Researcher: The target is human calsequestrin-2: LNFPTYDGKDRVVSLSEKNFKQVLKKYDLLCLYYHEPVSSDKVTQKQFQLKEIVLELVAQVLEHKAIGFVMVDAKKEAKLAKKLGFDEEGSLYILKGDRTIEFDGEFAADVLVEFLLDLIEDPVEIISSKLEVQAFERIEDYIKLIGFFKSEDSEYYKAFEEAAEHFQPYIKFFATFDKGVAKKLSLKMNEVDFYEPFMDEPIAIPNKPYTEEELVEFVKEHQRPTLRRLRPEEMFETWEDDLNGIHIVAFAEKSDPDGYEFLEILKQVARDNTDNPDLSILWIDPDDFPLLVAYWEKTFKIDLFRPQIGVVNVTDADSVWMEIPDDDDLPTAEELEDWIEDVLSGKIN

The starting nanobody, numbered sequentially along its chain, is: QVQLQESGGGLVQAGGSLRLSCTTSGFKIDKQAFSWFRQAPGEEREFVGAISFSGDTTDYADSVKGRFTISRDNAKNTFYLQMNSLKTEDTAVYYCAKSRYKFFDYTPSEYDYWGQGTQVTVSS

Backbone model:
Amino acid sequence: LNFPTYDGKDRVVSLSEKNFKQVLKKYDLLCLYYHEPVSSDKVTQKQFQLKEIVLELVAQVLEHKAIGFVMVDAKKEAKLAKKLGFDEEGSLYILKGDRTIEFDGEFAADVLVEFLLDLIEDPVEIISSKLEVQAFERIEDYIKLIGFFKSEDSEYYKAFEEAAEHFQPYIKFFATFDKGVAKKLSLKMNEVDFYEPFMDEPIAIPNKPYTEEELVEFVKEHQRPTLRRLRPEEMFETWEDDLNGIHIVAFAEKSDPDGYEFLEILKQVARDNTDNPDLSILWIDPDDFPLLVAYWEKTFKIDLFRPQIGVVNVTDADSVWMEIPDDDDLPTAEELEDWIEDVLSGKIN
Amino acid sequence: QVQLQESGGGLVQAGGSLRLSCTTSGFKIDKQAFSWFRQAPGEEREFVGAISFSGDTTDYADSVKGRFTISRDNAKNTFYLQMNSLKTEDTAVYYCAKSRYKFFDYTPSEYDYWGQGTQVTVSS
Repeated sequence: LNFPTYDGKDRVVSLSEKNFKQVLKKYDLLCLYYHEPVSSDKVTQKQFQLKEIVLELVAQVLEHKAIGFVMVDAKKEAKLAKKLGFDEEGSLYILKGDRTIEFDGEFAADVLVEFLLDLIEDPVEIISSKLEVQAFERIEDYIKLIGFFKSEDSEYYKAFEEAAEHFQPYIKFFATFDKGVAKKLSLKMNEVDFYEPFMDEPIAIPNKPYTEEELVEFVKEHQRPTLRRLRPEEMFETWEDDLNGIHIVAFAEKSDPDGYEFLEILKQVARDNTDNPDLSILWIDPDDFPLLVAYWEKTFKIDLFRPQIGVVNVTDADSVWMEIPDDDDLPTAEELEDWIEDVLSGKIN
Repeated sequence: QVQLQESGGGLVQAGGSLRLSCTTSGFKIDKQAFSWFRQAPGEEREFVGAISFSGDTTDYADSVKGRFTISRDNAKNTFYLQMNSLKTEDTAVYYCAKSRYKFFDYTPSEYDYWGQGTQVTVSS
């Protein structure tokens, strides 16, 4: 994504007790940087200026959308922050309707633009044709849900839509009101299927019909798939979700033939081991993180644009990487499974 | 359709504790800011404390800070005010109030629905 040069126009509004009601009323979606007090320290000033420039650039790119961009100084506006429910300084909050979303991803203009564009869409995508079913089926690297309901007025559809709002934009929610679509997807009235990434079969969520709370709880309990893609818009939240202090990390560049093939092998390993609650492989496509490639290559001492699998300690970032021979042979699924077992048993750390 | 009902008031000796409840209906408790106010005879309603719509932040009047705690129970649609180390100057009718906005404020005019009030009397 090529961004224009920042034109110097100030689009990010500083919120205060004086103006916040008017600003909140003006926009349905508000991107708010709740920043630490800016001291005379040059390091702190530079860090703030860099984030301010990112926000101004995002506001410029999205100026034709109904999205407000604001800042709240944690010291100068402490009472306002309490009123708005902000308790973590340095955080970016997105206010959408009556929902507050803490952004826990890379503070980069392209990541924010795509995240905000996803948030302005409806939380549930309606499927009503054969082509839309096919498009739904092609999505394999996201958690997705699909339900069949009588109409938009159904209390069960409304509960589903409310649950979808909790997870937007990270989890994909779909619905159909068409009996033909429901038959094609083997959905019964008021039934919801849950799709784990890369798996062959969905899980029918038990005990239909559901409340919003039941759906939210089910999704929360199933958010750690056996193979999951690291995404820039949620990378810090995903990284905090380790298993026993480690992540099993796999680098596979999807656009490269060897990376594509390695990813296919990883999918097979995940399918064959989905019953292992101690296993969640974190797939990283280095093309998603161009600003972090050099840092990761230096930290891990590997080439990120070759197939790689390793274990990373979340406390100190120590890592151990499987040896993949230079003769271009990829490990087999069995070789990966053996290596993973050695990691999980503690023989490799 | 929005209703608020306080309970738990009564007579208590100085230094004692009371827990007030505010049972609500007609709105989602986790989507609205909520406040406790009190009114002593001949005085205006006074802010006591508030909880943000997210539940992540609270704020209290200086006179009660450290002694009073606001909480909520989403399953029961109920807000609570735990009052500890009560003083005679805490004697008042206590009101729970729903903000007309999703955020709380310190001024009674920013609240559109009020309970009937519950009397708290602190004896020396």

Modeller: All structures here, and all gains, losses and ties in binding, are computed rather than measured.

Researcher: The first round combines S54T, D56R and F104Q in the binder. In CDR2, S54 grazes target G85, and D56 sits near the similarly charged target D87. In CDR3, F104 rests against target K82 and K83. How would you describe the impact on binding?

Modeller: Negative, the predictions say, so the start remains the working design. The variant has no reliable placement on the target, and the three substitutions cannot be judged separately.

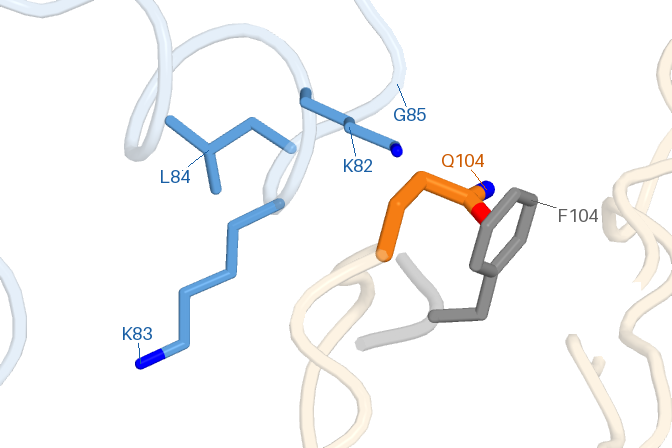
F104Q near target K82, K83, L84 and G85, with the old binder overlaid on the new pose, the old side chain gray, the new orange and target residues blue. Dashes in these pictures mark polar contacts in a single prediction; the discussion ignores those that don't recur across predictions.

Researcher: Next, F104Q is paired with E110Y, replacing a CDR3 glutamate that forms a salt bridge with target K21. Does this compromise recognition?

Modeller: Yes, predicted recognition suffers, and the pose is uncertain. Losing the ring, the charge pair or both could be responsible.

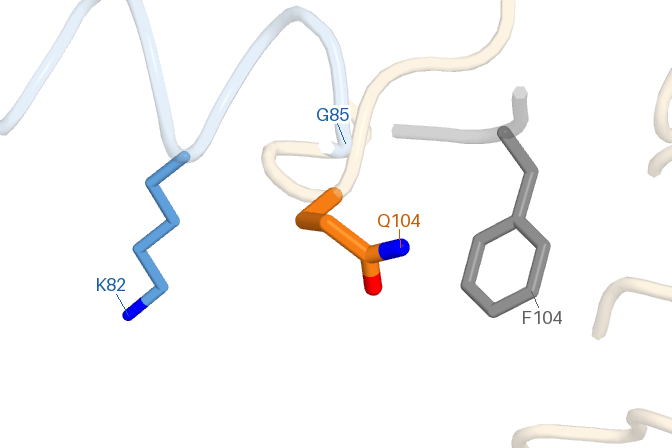
F104Q near target K82 and G85, with the old binder overlaid on the new pose.

Researcher: Now take Q32Y, D56S and K102R. Q32 in CDR1 has no steady partner, D56 lies near target D87, and K102 in CDR3 hydrogen-bonds to the target's G97 backbone. Is the result a stronger or weaker binder?

Modeller: Stronger, as modelled, and it becomes the working design. S56 touches target D87 and hydrogen-bonds to the G85 backbone, while R102 lies against target L95 and hydrogen-bonds to T100. Y32 still lacks a steady contact. Binder F104 gains a backbone hydrogen bond with target K83, and binder T57 loses contact with D87. Less charge repulsion and arginine's broader bonding ability are plausible reasons, but neither is isolated.

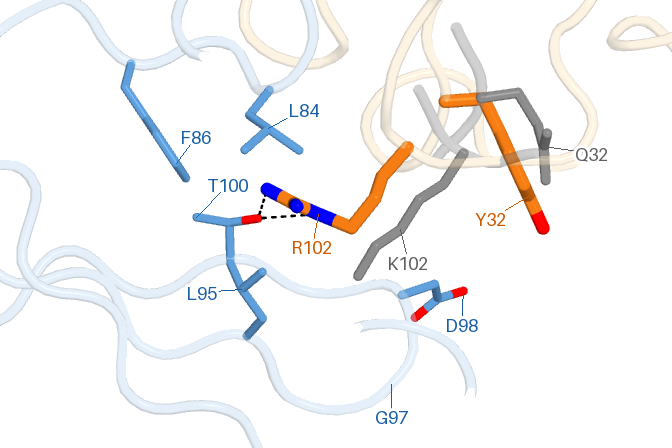
K102R and Q32Y with target L95, G97, D98 and T100.

Researcher: Y32Q and R102K reverse two of those substitutions, alongside S52V in CDR2, where serine just brushes target K82 and G85. Is this an improvement over the working design?

Modeller: No, it is a large predicted step backward, with no dependable pose. The loss of arginine's contacts may matter, or valine may crowd the interface, but the effects are entangled.

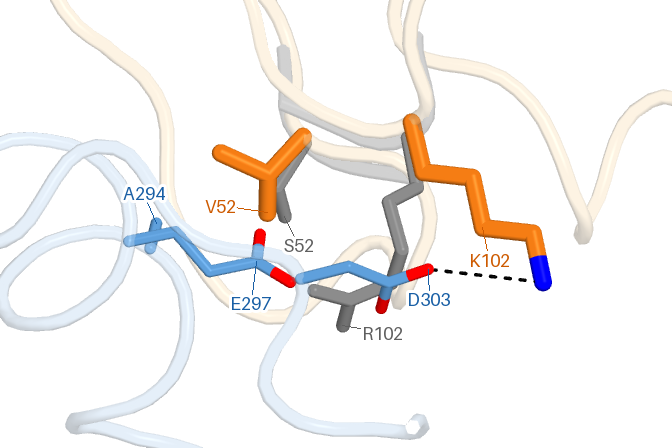
R102K and S52V near target A294, E297 and D303, with the old binder overlaid on the new pose.

Researcher: F103 in CDR3 nestles among the target's helical residues F20, K21, L24, K83 and L84. Explain what F103M does to binding.

Modeller: It severely impairs predicted binding and leaves the placement unresolved. Methionine is hydrophobic too, so this patch probably needs the broad, rigid face of a ring.

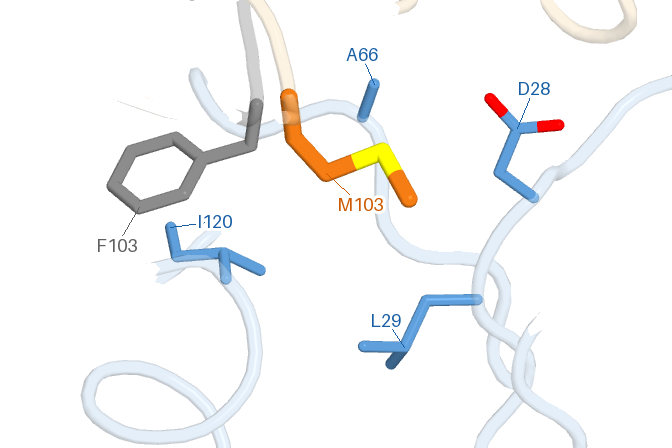
F103M near target D28, L29, A66 and I120, with the old binder overlaid on the new pose.

Researcher: Does F103Q, replacing the same ring, make the nanobody bind better?

Modeller: No, it is predicted to bind far worse, and its contacts cannot be trusted. A polar amide seems a poor partner for the target's phenylalanine and leucines.

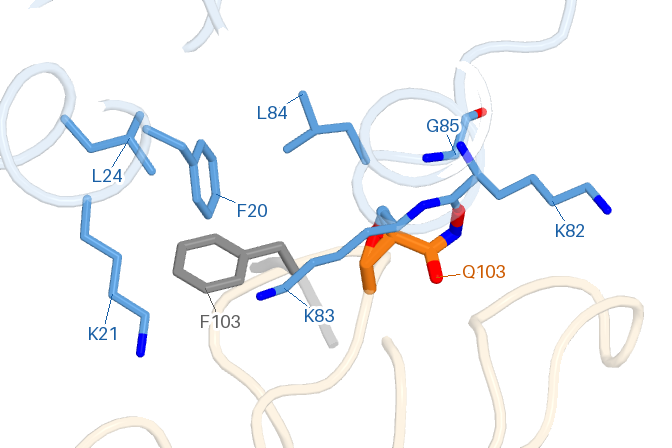
F103Q with target F20, K21, L24, K83 and L84.

Researcher: F103Y adds a hydroxyl to that ring. How would you describe its impact?

Modeller: Slightly positive in the predictions, so Y103 joins the working design. It touches the same target residues as phenylalanine, which supports the need for a ring. The contacts do not explain the small gain.

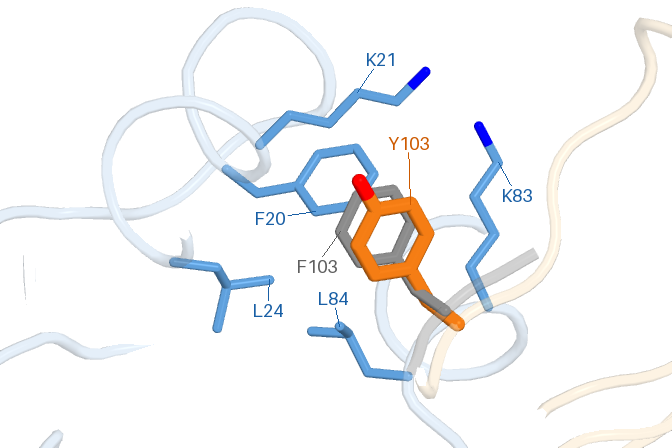
F103Y with target F20, K21, L24, K83 and L84.

Researcher: Binder R102 now touches target L95 and D98 and hydrogen-bonds to T100 and the G97 backbone. Does R102Q compromise recognition?

Modeller: Yes, computed recognition falls sharply, and no credible pose emerges. Glutamine can form hydrogen bonds, but it is shorter and uncharged, and probably cannot span these partners as arginine does.

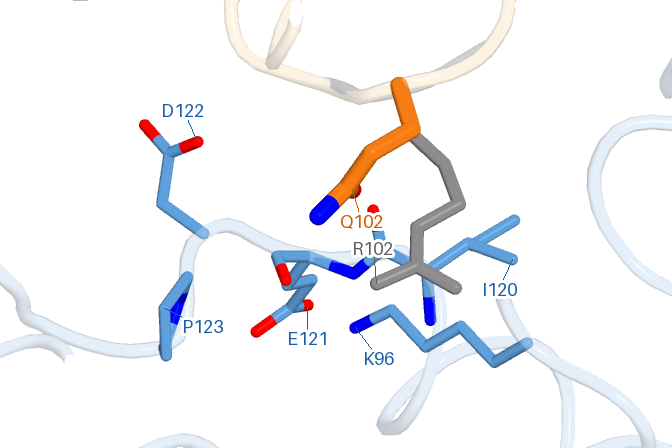
R102Q near target K96, I120, E121 and D122, with the old binder overlaid on the new pose.

Researcher: K31 in CDR1 lies against target D98 and forms a salt bridge with it. Would K31Q give a stronger or weaker binder?

Modeller: Neither; predicted binding is comparable, and the working design stays. Q31 only skims target D98 and R99, while binder Y32 gains a hydrogen bond to D98 that may compensate. Elsewhere, binder K28 approaches the similarly charged target R99, and binder D59 loses its salt bridge with target K82. Neither lost bridge appears essential.

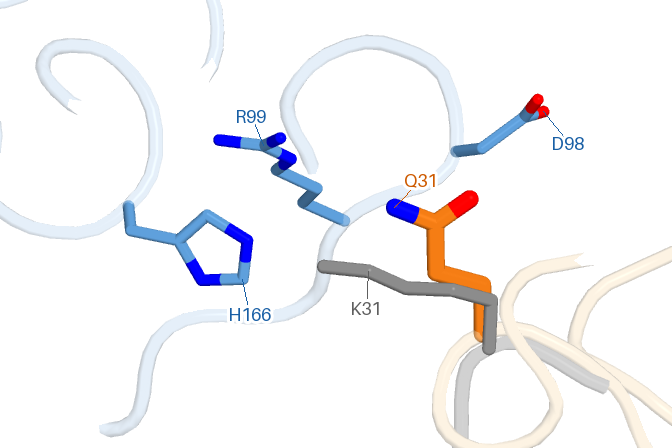
K31Q with target D98, R99 and H166.

Researcher: Y103I puts a branched side chain where the binder's ring meets target F20, L24, L84 and the neighbouring lysines. Is it an improvement?

Modeller: No, it is a major setback in predicted binding, without a convincing placement. Like methionine, isoleucine suggests that hydrophobicity alone is insufficient here.

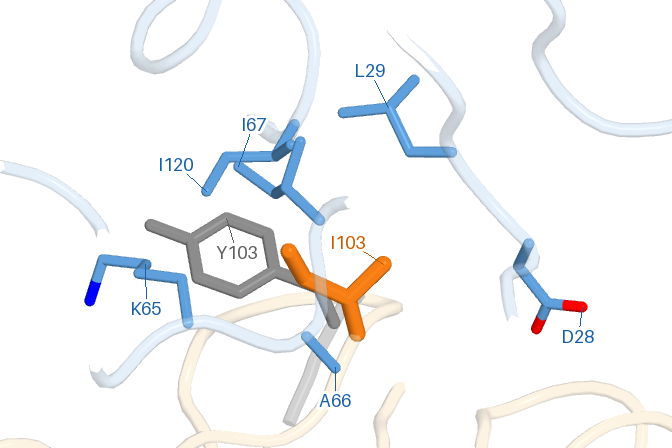
Y103I near target D28, L29, A66 and I120, with the old binder overlaid on the new pose.

Researcher: Return to binder K31, paired with target D98. Explain what K31R does to binding.

Modeller: It enhances predicted binding and is carried forward. R31 keeps the contact and salt bridge with D98 and also leans on target R99, despite their like charges. Binder Y32 gains a hydrogen bond to D98, but that also appears with glutamine at 31. The likelier advantage is that arginine's flat end group adds packing while preserving the charge pair.

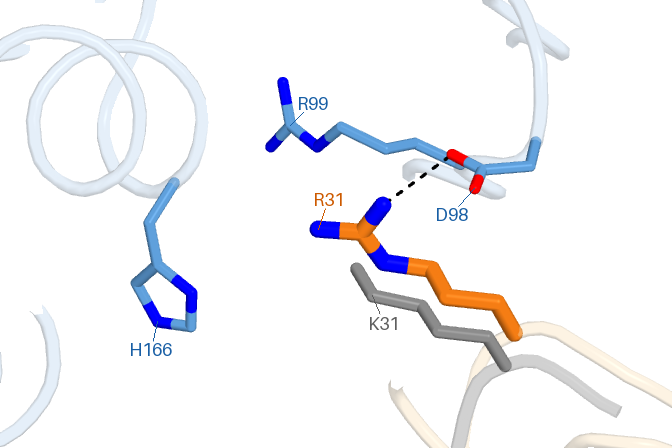
K31R with target D98, R99 and H166.

Researcher: D105 in CDR3 forms salt bridges with target K21 and K83. Does D105E make the nanobody bind better?

Modeller: No, modelled binding stays about the same, so D105 remains. Glutamate keeps both bridges and adds packing against those lysines, but comes close to the negative target E17. Binder K28 also loses a salt bridge with target E162. These changes may cancel out.

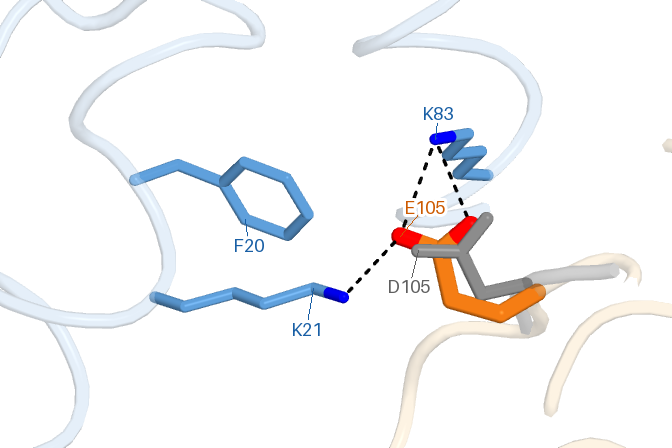
D105E with target F20, K21 and K83.

Researcher: Binder F104 rests on target K82 and K83, and its backbone hydrogen-bonds to that of K83. What is the impact of F104G?

Modeller: Strongly negative by prediction, with no settled pose. Glycine removes the ring that presumably covers the lysines' hydrocarbon stems, and it may loosen the loop. This also makes F104Q a plausible contributor to the losses in the first two rounds.

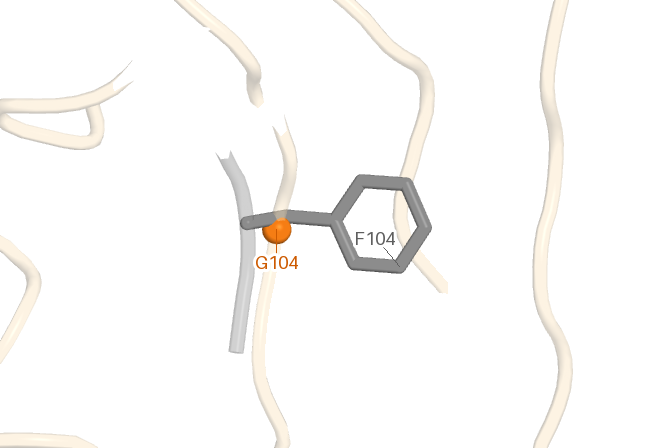
F104G with the old binder overlaid on the new pose and no target residues drawn.

Researcher: T57 in CDR2 touches target K82 and G85 and hydrogen-bonds to the K82 backbone. Does T57K compromise recognition?

Modeller: Yes, predicted recognition is badly compromised, and the binding geometry is unclear. A long, positive side chain may fit poorly in threonine's place and repel K82.

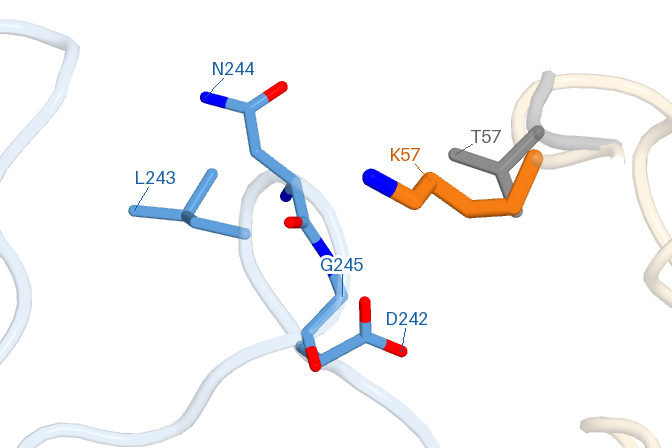
T57K near target D242, L243, N244 and G245, with the old binder overlaid on the new pose.

Researcher: F53 in CDR2 lies against target G85 in a loop and T100 in a strand. Would you call F53Y stronger or weaker?

Modeller: Neither; its computed binding is on par, so it is not adopted. Tyrosine keeps both contacts, suggesting that the hydroxyl adds little. The bridge between binder K28 and target E162 again disappears without evident cost.

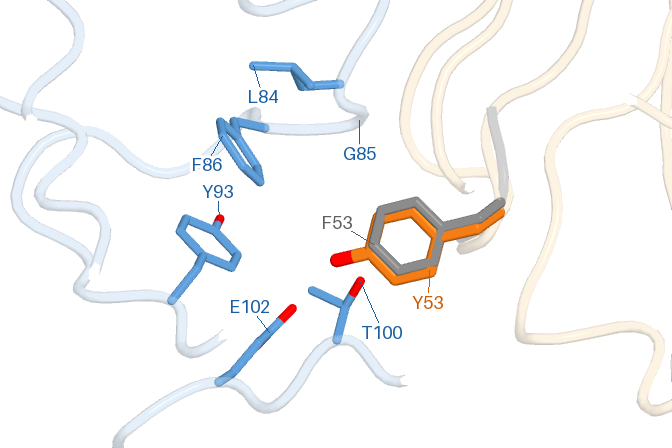
F53Y with target L84, G85, F86 and T100.

Researcher: Is F53M, replacing that same phenylalanine, an improvement over the working design?

Modeller: No, it is a predicted step backward. Methionine keeps target T100 but loses G85. Binder R31 parts from target R99, and binder Y32 loses its bond to D98, although binder R102 and D105 gain packing against target L24 and K83, respectively. A flexible chain may support this surface less well than a ring.

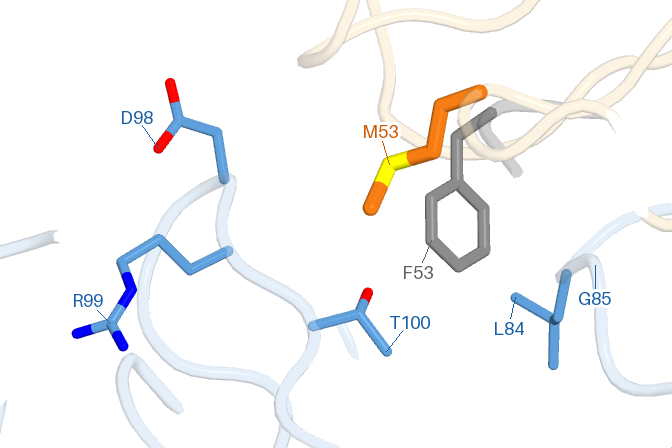
F53M with target G85, D98, R99 and T100.

Researcher: F53W puts a larger ring system in place of the one touching target G85 and T100. Explain what that does to binding.

Modeller: It slightly enhances predicted binding and is kept. W53 stays against T100 and hydrogen-bonds to the target's L84 backbone. Binder S56 switches its hydrogen bond from target G85 to D87, and binder K28 loses its bridge to E162. Tryptophan may suit this spot by combining an aromatic face with a well-placed hydrogen-bond donor.

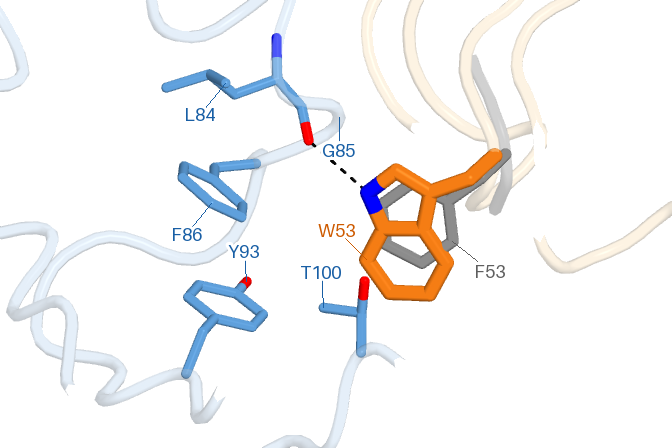
F53W with target L84, G85, F86, Y93 and T100.

Researcher: Which design ranks best overall?

Modeller: The one carrying K31R, Q32Y, F53W, D56S, K102R and F103Y. It is predicted to bind far better than the start, with a confidently modelled interface.

Its sequence is: QVQLQESGGGLVQAGGSLRLSCTTSGFKIDRYAFSWFRQAPGEEREFVGAISWSGSTTDYADSVKGRFTISRDNAKNTFYLQMNSLKTEDTAVYYCAKSRYRYFDYTPSEYDYWGQGTQVTVSS

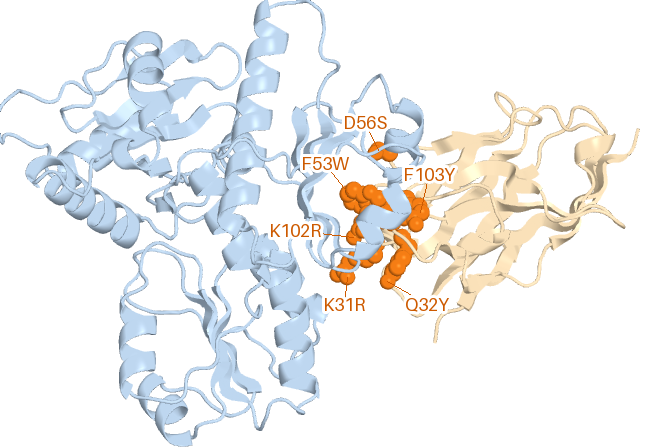
The whole final complex, with the target pale blue, the binder pale orange and side chains that differ from the start as orange spheres.

Researcher: What does this target want from a binder?

Modeller: The predictions favor an aromatic core in CDR3: tyrosine or phenylalanine at 103 against target F20, L24 and L84, and phenylalanine at 104 across target K82 and K83. Beside them, they favor arginine at 102, reaching target L95, T100 and the backbone of G97 and R99. Either acidic residue serves at 105, facing target K21 and K83. Binder Y106 and E110 also meet target lysines, though neither is tested alone.

In CDR2, they favor a ring at 53, with tryptophan narrowly ahead, and threonine over lysine at 57. In CDR1, arginine leads at 31, opposite target D98. Binder Y32 and S56 hydrogen-bond to target D98 and D87, respectively, but their individual worth is unresolved.

The substitutions to avoid, by these predictions, are those that remove the ring at 53, 103 or 104, shorten R102 to glutamine, or put lysine at 57 beside target K82.